# Designing a minibinder against a bacterial glycosyltransferase

The site on this bacterial glycosyltransferase posed a mixed chemical problem. A helix displayed phenylalanine and leucine, while nearby strands and loops offered polar backbone groups and charged side chains. A binder had to cover the greasy surfaces without stripping water from polar groups and leaving them unpaired.

Target sequence: MRRARIVIIAKAPIGGFAKTRLIPALGRDGTARLARRMLEHAAHTALHADVGPVELCVTPSPADPVWTTLGLPERLAWSAQGDGDLGMRMARAASRATDAGEEVILIGTDCPGLTAQHLRDAAAALAHHDAAIVPTVDGGYALLALRRFHTSLFEHMPWSTDGVAFETLCRIGRLGWHASTARPLHDIDEPADLAWLPADWQDAMGLSRSSTLHTPPANERKRR

Starting binder sequence: MKFKEIKAGSDYTLEDVLKKYGIDPDKYLIVPLSDTTDKVDVYGAYVRDENGKGPLYVIEIKK

This is the structural model for those sequences.
């Protein structure tokens, strides 16, 4: 059975550097603590999935002392993101894995709802699909798994829009590839997103978990 | 928030749901989702618009 390398694209969880749109809700220190917890959670989740090697692909470089201040698990490979936009950084990490003969699962740290089972399902999907994607409700994705690499999935992507998942799926289709698409997850980037954190995280942070913070699904039925 | 979940009973087709919610198939990419089961068809509706605007839909239809 082929193993898939999980590559976590991560930014150091420093106050004023990571997740700055959360500062109005959490303060600078609260935001840094949440960003740290999300990074540590992503690393532990990836290792728990047990689908292959786990690589933390980071900025600043792995040599930066900031990384020694975190409670990260020991069994991680490390790489530097390098220069360029998000697409160039992701493409570099993905092609490095596929050039080494591995399948690759790219994830970020913004989605605490991403589970070990999502990672296992993505790895399993590559037996019958060229790609697997877990979209986010804002139009991006939490996970992109690839059996093989093609630069068109990363070049000139509109990363700042809510069309990223759509464009990625279209490009997969233009390659003649097949994708497995999961139900969207919530990423945590703005104060309204905090309601989608795990309940124990919200409790530990002193956040209200009133049911009115969630939007219930719409239900439709016909009478016959 | 920029997504909506729609749950429909077995008397509805996907076409019925798309018409009711104004989800134009010329403007949305409609894909089956991997959480489809023998009891529920599940679809994602993703915006085709170059500006990337509009809600994402998750549509569940009972079989």
């Amino acid at each position: 059975m082929r193993r898939a390398r999980i590559v976590i694209i991560a930014k150091a969880p420093i106050g004023g550097f990571a997740k700055t749109r959360l500062i109005p809700a959490l303060g600078r220190d609260g935001t840094a603590r949440l960003a740290r917890r999300m990074l540590e959670h992503a690393a532990h989740t990836a290792l728990h999935a047990d689908v292959g090697p786990v690589e933390l692909c980071v900025t600043p470089s792995p040599a930066d002392p900031v990384w020694t201040t975190l409670g990260l698990p020991e069994r991680l490979a490390w790489s530097a993101q390098g220069d360029g936009d998000l697409g160039m950084r992701m493409a570099r990490a993905a092609s490095r894995a596929t050039d080494a003969g591995e399948e690759v699962i790219l994830i970020g740290t913004d989605c605490p709802g991403l589970t070990a089972q999502h990672l296992r399902d993505a790895a399993a999907a590559l037996a019958h699909h060229d790609a697997a994607i877990v979209p986010t409700v804002d139009g991006g994705y939490a996970l992109l798994a690839l059996r093989r690499f093609h630069t068109s999935l990363f070049e000139h992507m509109p990363w700042s829009t809510d069309g990223v998942a759509f464009e990625t799926l279209c490009r997969i289709g233009r390659l003649g590839w097949h994708a497995s698409t999961a139900r969207p997850l919530h990423d945590i980037d703005e104060p309204a997103d905090l309601a989608w954190l795990p309940a124990d995280w919200q409790d530990a942070m002193g956040l209200s978990r009133s049911s009115t913070l969630h939007t219930p699904p719409a239900n439709e039925r016909k009478r016959r | 928030m920029k997504f909506k979940e729609i749950k429909a009973g077995s008397d509805y087709t996907l076409e019925d749901v798309l018409k009711k919610y104004g989800i134009d198939p010329d403007k949305y990419l409609i894909v089956p989702l991997s959480d489809t089961t023998d009891k529920v068809d599940v679809y994602g509706a993703y915006v085709r618009d170059e500006n990337g605007k509009g809600p994402l839909y998750v549509i569940e239809i009972k079989k």

The complexes were modeled, and every contact and binding outcome was a prediction rather than a measurement.

The binder had 63 residues, so positions above 100 here always belong to the target. Initially, binder L29 and Y46 lay against target F166 and L169, binder S34 hydrogen-bonded to target T181, and binder E5, D35 and E60 formed salt bridges with target R183. A script made each design by mutating the incumbent, the best design so far.

1. L33I decreased predicted affinity. In the starting design, this loop leucine rested against target T181. Isoleucine branches closer to the backbone and may have fitted the loop less comfortably, but the mutant complex was too uncertain to show how.

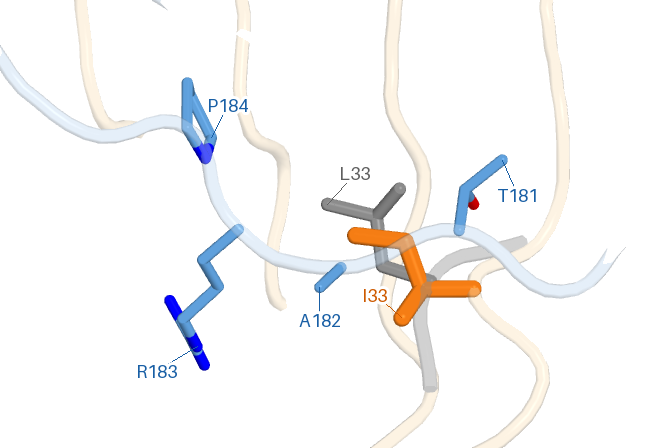
Binder L33I, with the old side chain in gray, the new one in orange, and target T181, A182, R183 and P184 in blue. Throughout, dashed lines are the polar contacts of just the one model drawn; the text goes by what most predictions agree on, which may be fewer bonds.

2. M1A and E5F together made the binder far less likely to bind, by the model. The terminal methionine had touched target V137, and E5, on the first strand, had paired with R183. The mutations shortened a greasy side chain and removed a charge. No reliable pose emerged, and either change could have been responsible.

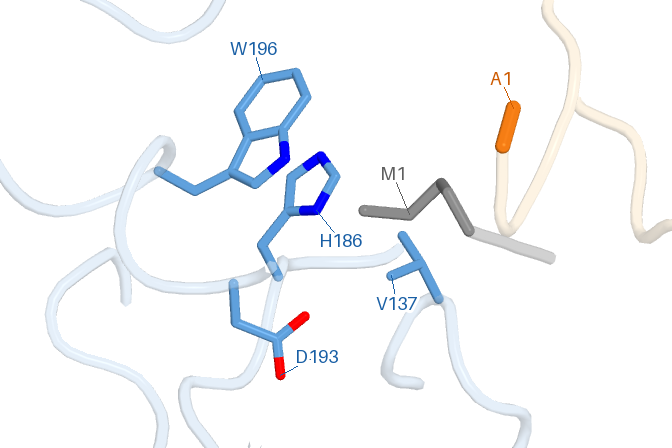
Binder M1A with target V137, H186, D193 and W196.

3. The pair K7T and V58R was predicted to be strongly deleterious. K7, on the first strand, had lacked a steady partner, whereas V58, on the fourth, had lain against target R183 and P184. An arginine beside R183 could have caused repulsion and crowding, although the mutant's placement was uncertain and neither mutation was tested alone.

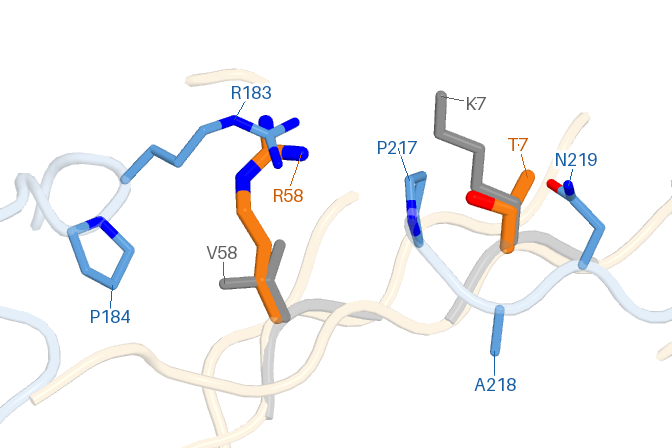
The K7T, V58R binder laid onto the earlier pose, with target R183, P184, P217, A218 and N219.

4. With E5I alone, predicted affinity fell sharply. Isoleucine generally suits a strand, but it could not replace the glutamate's salt bridge to target R183, and the model found no convincing way to seat the binder. The result suggested that this position needed more than hydrophobic bulk.

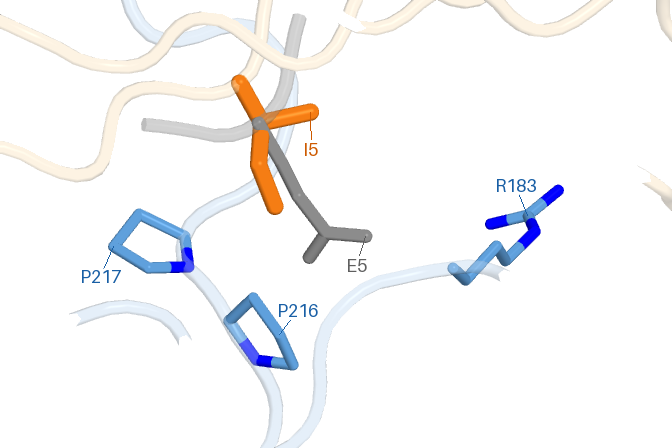
Binder E5I beside target R183, P216 and P217.

5. G52Y made binding less likely in the model. Neither the loop glycine nor the tyrosine made steady contact with the target, yet the binder's pose shifted. Glycine allows backbone angles that other residues resist, so a change in loop shape was one possible cause.

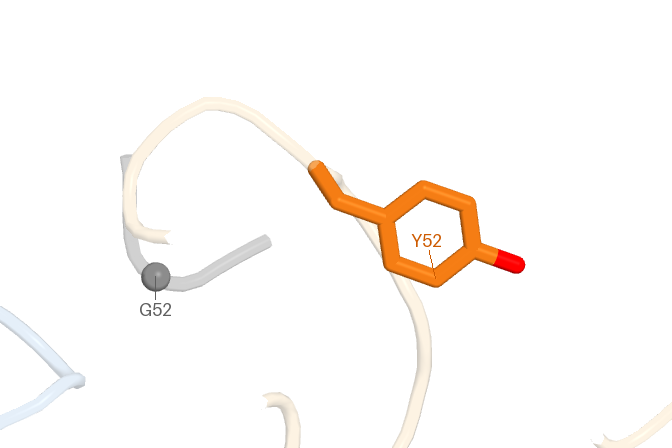
G52Y, with the old binder laid onto the new pose and no target residue near enough to draw.

6. Predicted affinity decreased steeply with L56Q. This leucine on the fourth strand had packed against target V137. Glutamine probably brought an amide to a nonpolar surface that could not satisfy it, though the mutant gave no dependable pose in which to check.

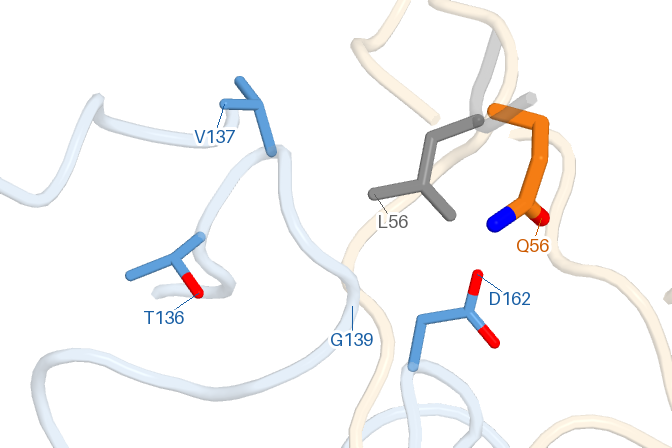
The L56Q binder laid onto the earlier pose, with target T136, V137, G139 and D162.

7. G54L increased predicted affinity, and this design became the incumbent. The loop position had no steady target contact before or after, but binder R48 gained a salt bridge with target E167. Any benefit therefore seemed indirect, perhaps because leucine restricted the loop and helped orient R48.

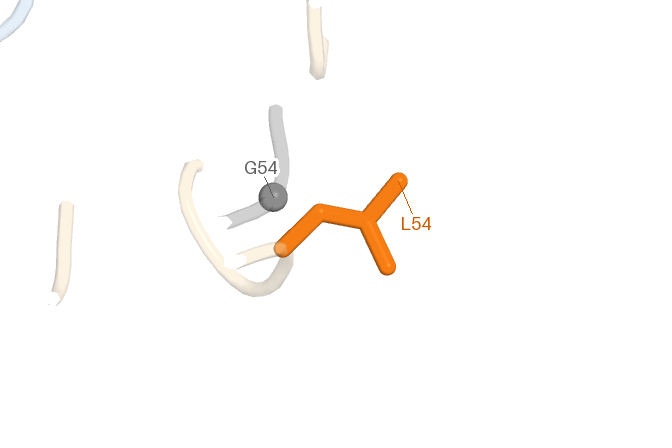
Binder G54L, with no target residue near enough to draw.

8. Combining Y21V with L29N greatly lowered predicted affinity. In the incumbent, Y21 on the binder's helix touched target A218 and E220 and hydrogen-bonded to the latter, while L29 on the second strand covered F166 and L169. Valine lacked tyrosine's reach and hydroxyl, and asparagine was a polar substitute for leucine. Both changes were plausibly costly, and the binder could not be placed with confidence.

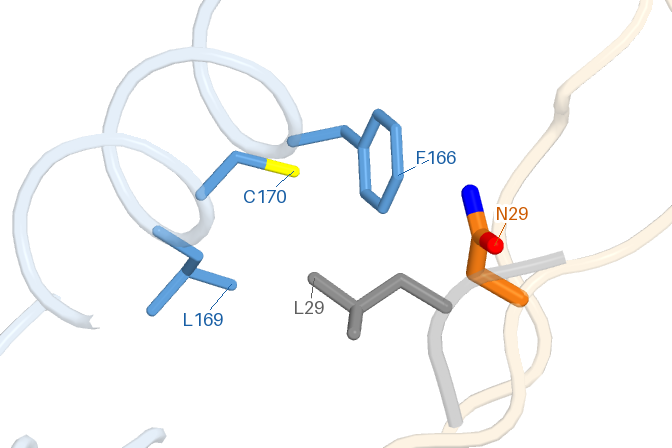
Binder L29N with target F166, L169 and C170.

9. F3W was predicted to be deleterious. On the first strand, tryptophan kept phenylalanine's contact with target V137 and also reached P184, and binder G52 gained a backbone hydrogen bond to D162. However, M1 lost its contact with D162, and the bridge from R48 to E167 disappeared. The larger ring may have gained local packing at the expense of the fit elsewhere.

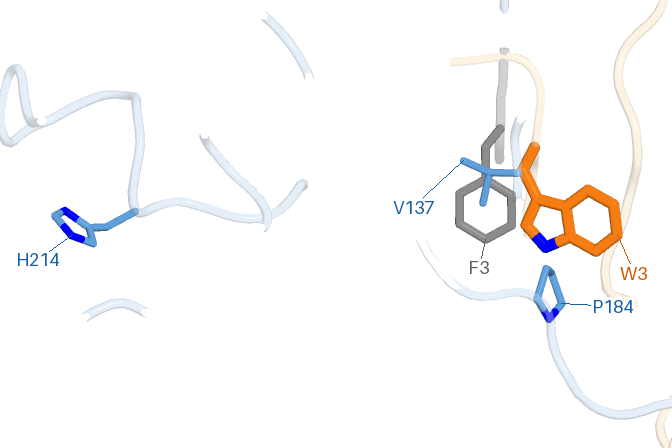
Binder F3W among target V137, P184 and H214.

10. With D16E and G44A, the model judged binding more likely, and both joined G54L in the incumbent. On the binder's helix, D16 had lacked a steady partner, while the longer glutamate formed a salt bridge with target K222. Position 44, on the third strand, made no steady target contact in either form. Nearby Y46 traded P135 for A165, and R48 lost its bridge to E167. The new charge pair was an appealing explanation, but its effect could not be separated from the alanine's.

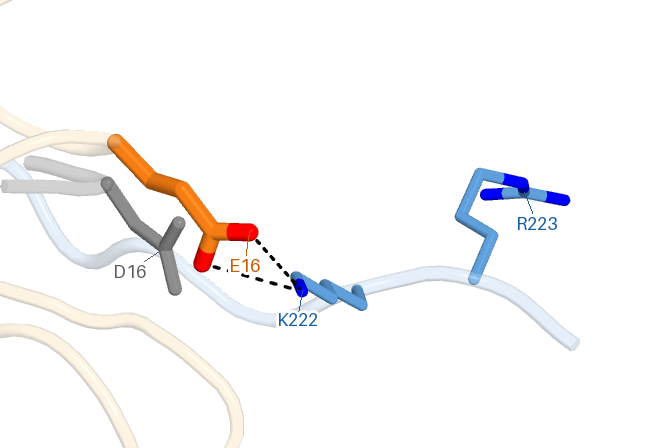
Binder D16E with target K222 and R223.

11. L29F caused a large decrease in predicted affinity. Phenylalanine still touched target F166 and L169, as leucine had, but binder Y46 lost A165 and F166 and returned to P135. The ring apparently crowded its neighbor, suggesting that shape mattered here alongside hydrophobicity.

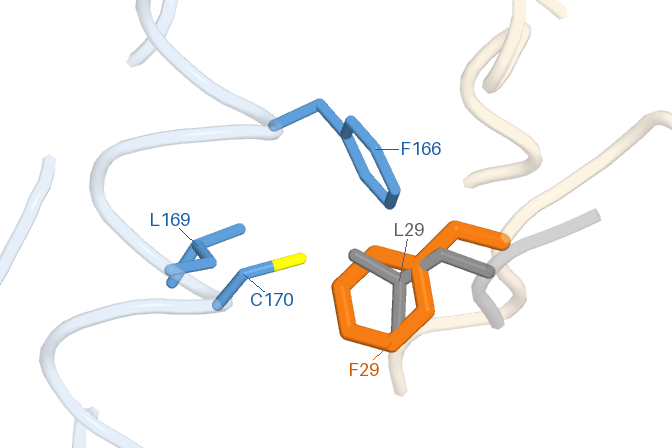
Binder L29F beside target F166, L169 and C170.

12. The model rated V42I strongly deleterious. Valine on the third strand had only grazed target R183, whereas isoleucine packed against it. The contacts alone did not explain the loss, although the extra carbon may have crowded an arginine already surrounded by binder side chains.

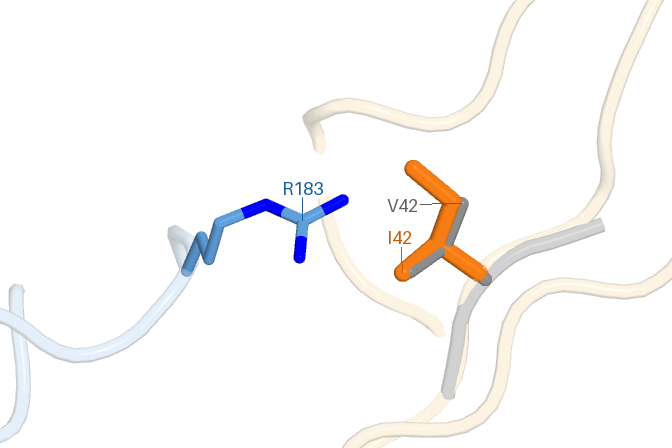
Binder V42I next to target R183.

13. L29Q left the binder much less likely to bind, according to the model. Glutamine kept contact with target F166 but lost L169, and Y46 again moved from A165 to P135. Taken with the phenylalanine and asparagine designs, this pointed to a need for both leucine's nonpolar surface and its particular shape.

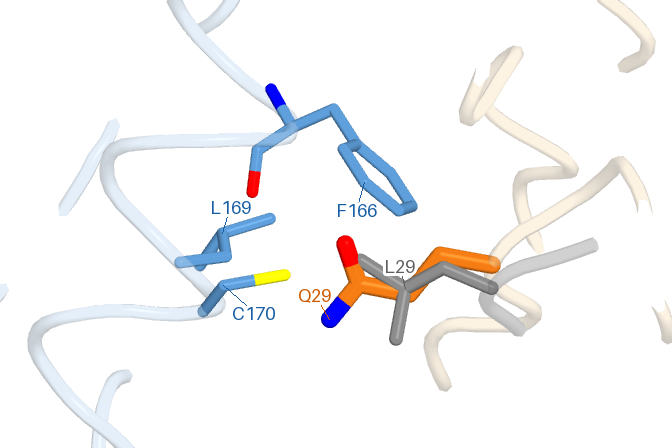
Binder L29Q with target F166, L169 and C170.

14. Predicted affinity decreased when Y12F was combined with V31I. At loop position 12, phenylalanine preserved tyrosine's packing against target E220, R221 and K222. On the second strand, valine's contact with T181 gave way to isoleucine's contact with L169. That switch made V31I the likelier cause, without proving it.

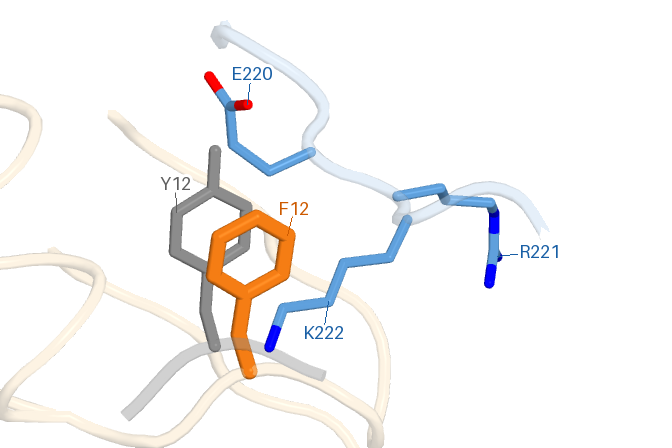
Binder Y12F alongside target E220, R221 and K222.

15. Y12F paired with I30V was predicted to be neutral, so the incumbent stayed. The ring again kept its partners, and position 30 had no steady target contact with either side chain. Binder L54 gained packing against D162, D11 lost a hydrogen bond to the K222 backbone, and K62 no longer sat near the like-charged R221. The tyrosine hydroxyl appeared dispensable, adding to the suspicion that V31I had hurt the previous design.

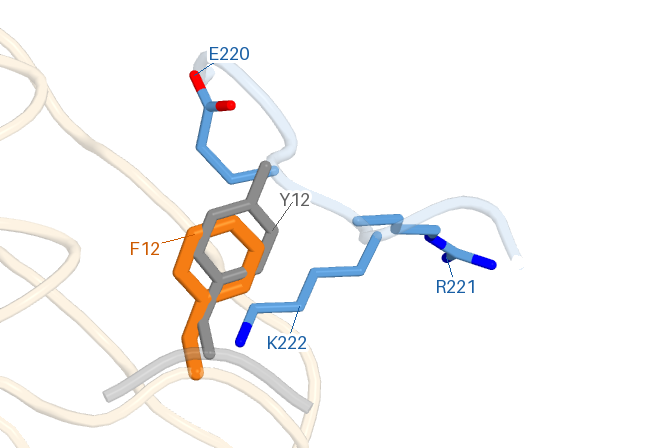
Binder Y12F in this design, with target E220, R221 and K222.

16. S34Q sharply reduced predicted affinity. Glutamine kept this loop's backbone-to-backbone hydrogen bond with target T181, added a hydrogen bond to S180, and packed against T181 and A182. It lost the bond from serine's side chain to the T181 backbone, however, and Y46 slipped from A165 to P135. A short, well-placed hydroxyl seemed to be worth more than broader contact.

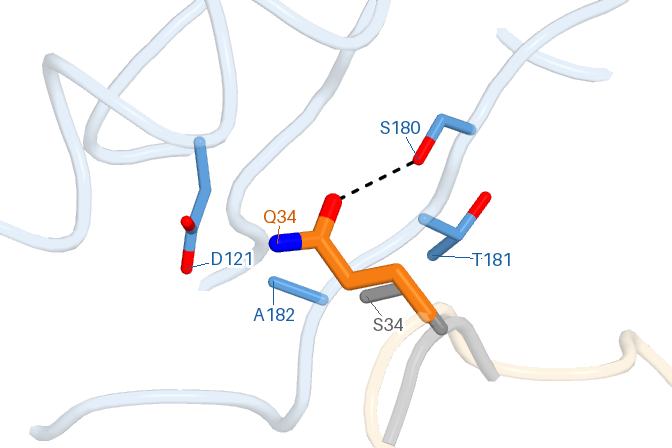
Binder S34Q with target D121, S180, T181 and A182.

17. E5Q was predicted to be highly deleterious. Glutamine retained the incumbent's packing against target P217 and its backbone hydrogen bond with A218, but the salt bridge to R183 vanished, as did Y46's contact with A165. Because glutamine is nearly the same shape as glutamate, this implicated the negative charge more cleanly than the earlier hydrophobic replacements had.

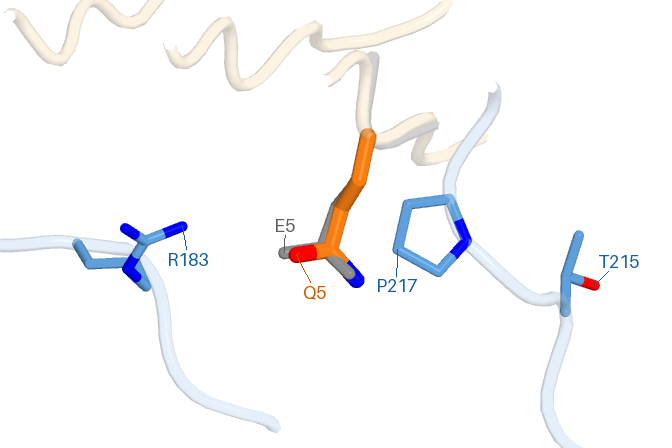
Binder E5Q near target R183, T215 and P217.

18. The reversion L54G left predicted affinity about unchanged, and the incumbent kept its leucine. By then, L54 touched target F166 and made a backbone hydrogen bond to D162, while glycine did neither. Elsewhere, L29 lost L169, M1 gained contact with D138, and D35 gained a hydrogen bond to the R183 backbone. These changes may have offset one another, and leucine's earlier advantage apparently depended on the surrounding sequence.

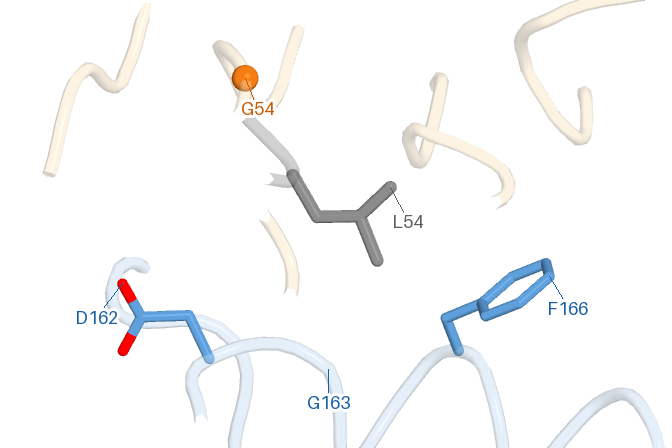
Binder L54G with target D162, G163 and F166.

The best overall was design 10, carrying D16E, G44A and G54L. Its interface was modeled with confidence, and it was predicted to be far more likely to bind than the starting design.

Final binder sequence: MKFKEIKAGSDYTLEEVLKKYGIDPDKYLIVPLSDTTDKVDVYAAYVRDENGKLPLYVIEIKK

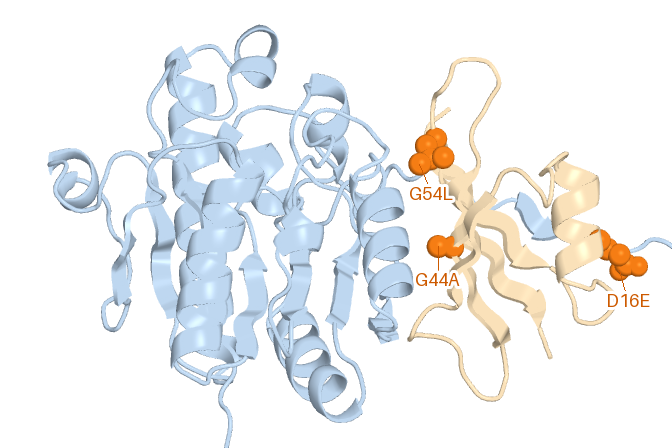
The final complex, with the target in pale blue, the binder in pale orange, and the side chains from D16E, G44A and G54L as orange spheres.

For this target, the predictions favored acidic side chains around R183, supplied by binder E5, D35 and E60. Only E5 was tested, and even its neutral amide counterpart was strongly disfavored. Against the target helix bearing A165, F166 and L169, they favored leucine at binder position 29, beside the aromatic Y46. Near target T181, they favored the small hydroxyl of S34, accompanied by nonpolar V31 and L33. Binder F3, L56 and V58 supplied hydrophobic cover for target V137 and P184.

The final model also engaged the target stretch from P217 to K222, through backbone hydrogen bonds from binder positions 5, 7, 9 and 11, aromatic rings at 12 and 21, and salt bridges from E16 and K20. The individual value of those contacts was less well established.

The predictions argued against neutralizing E5, putting polar side chains at 29 or 56, and adding bulk at 3, 29, 34, 42 or 52. They favored matched charges and closely fitting side chains over larger ones that merely touched more of the target.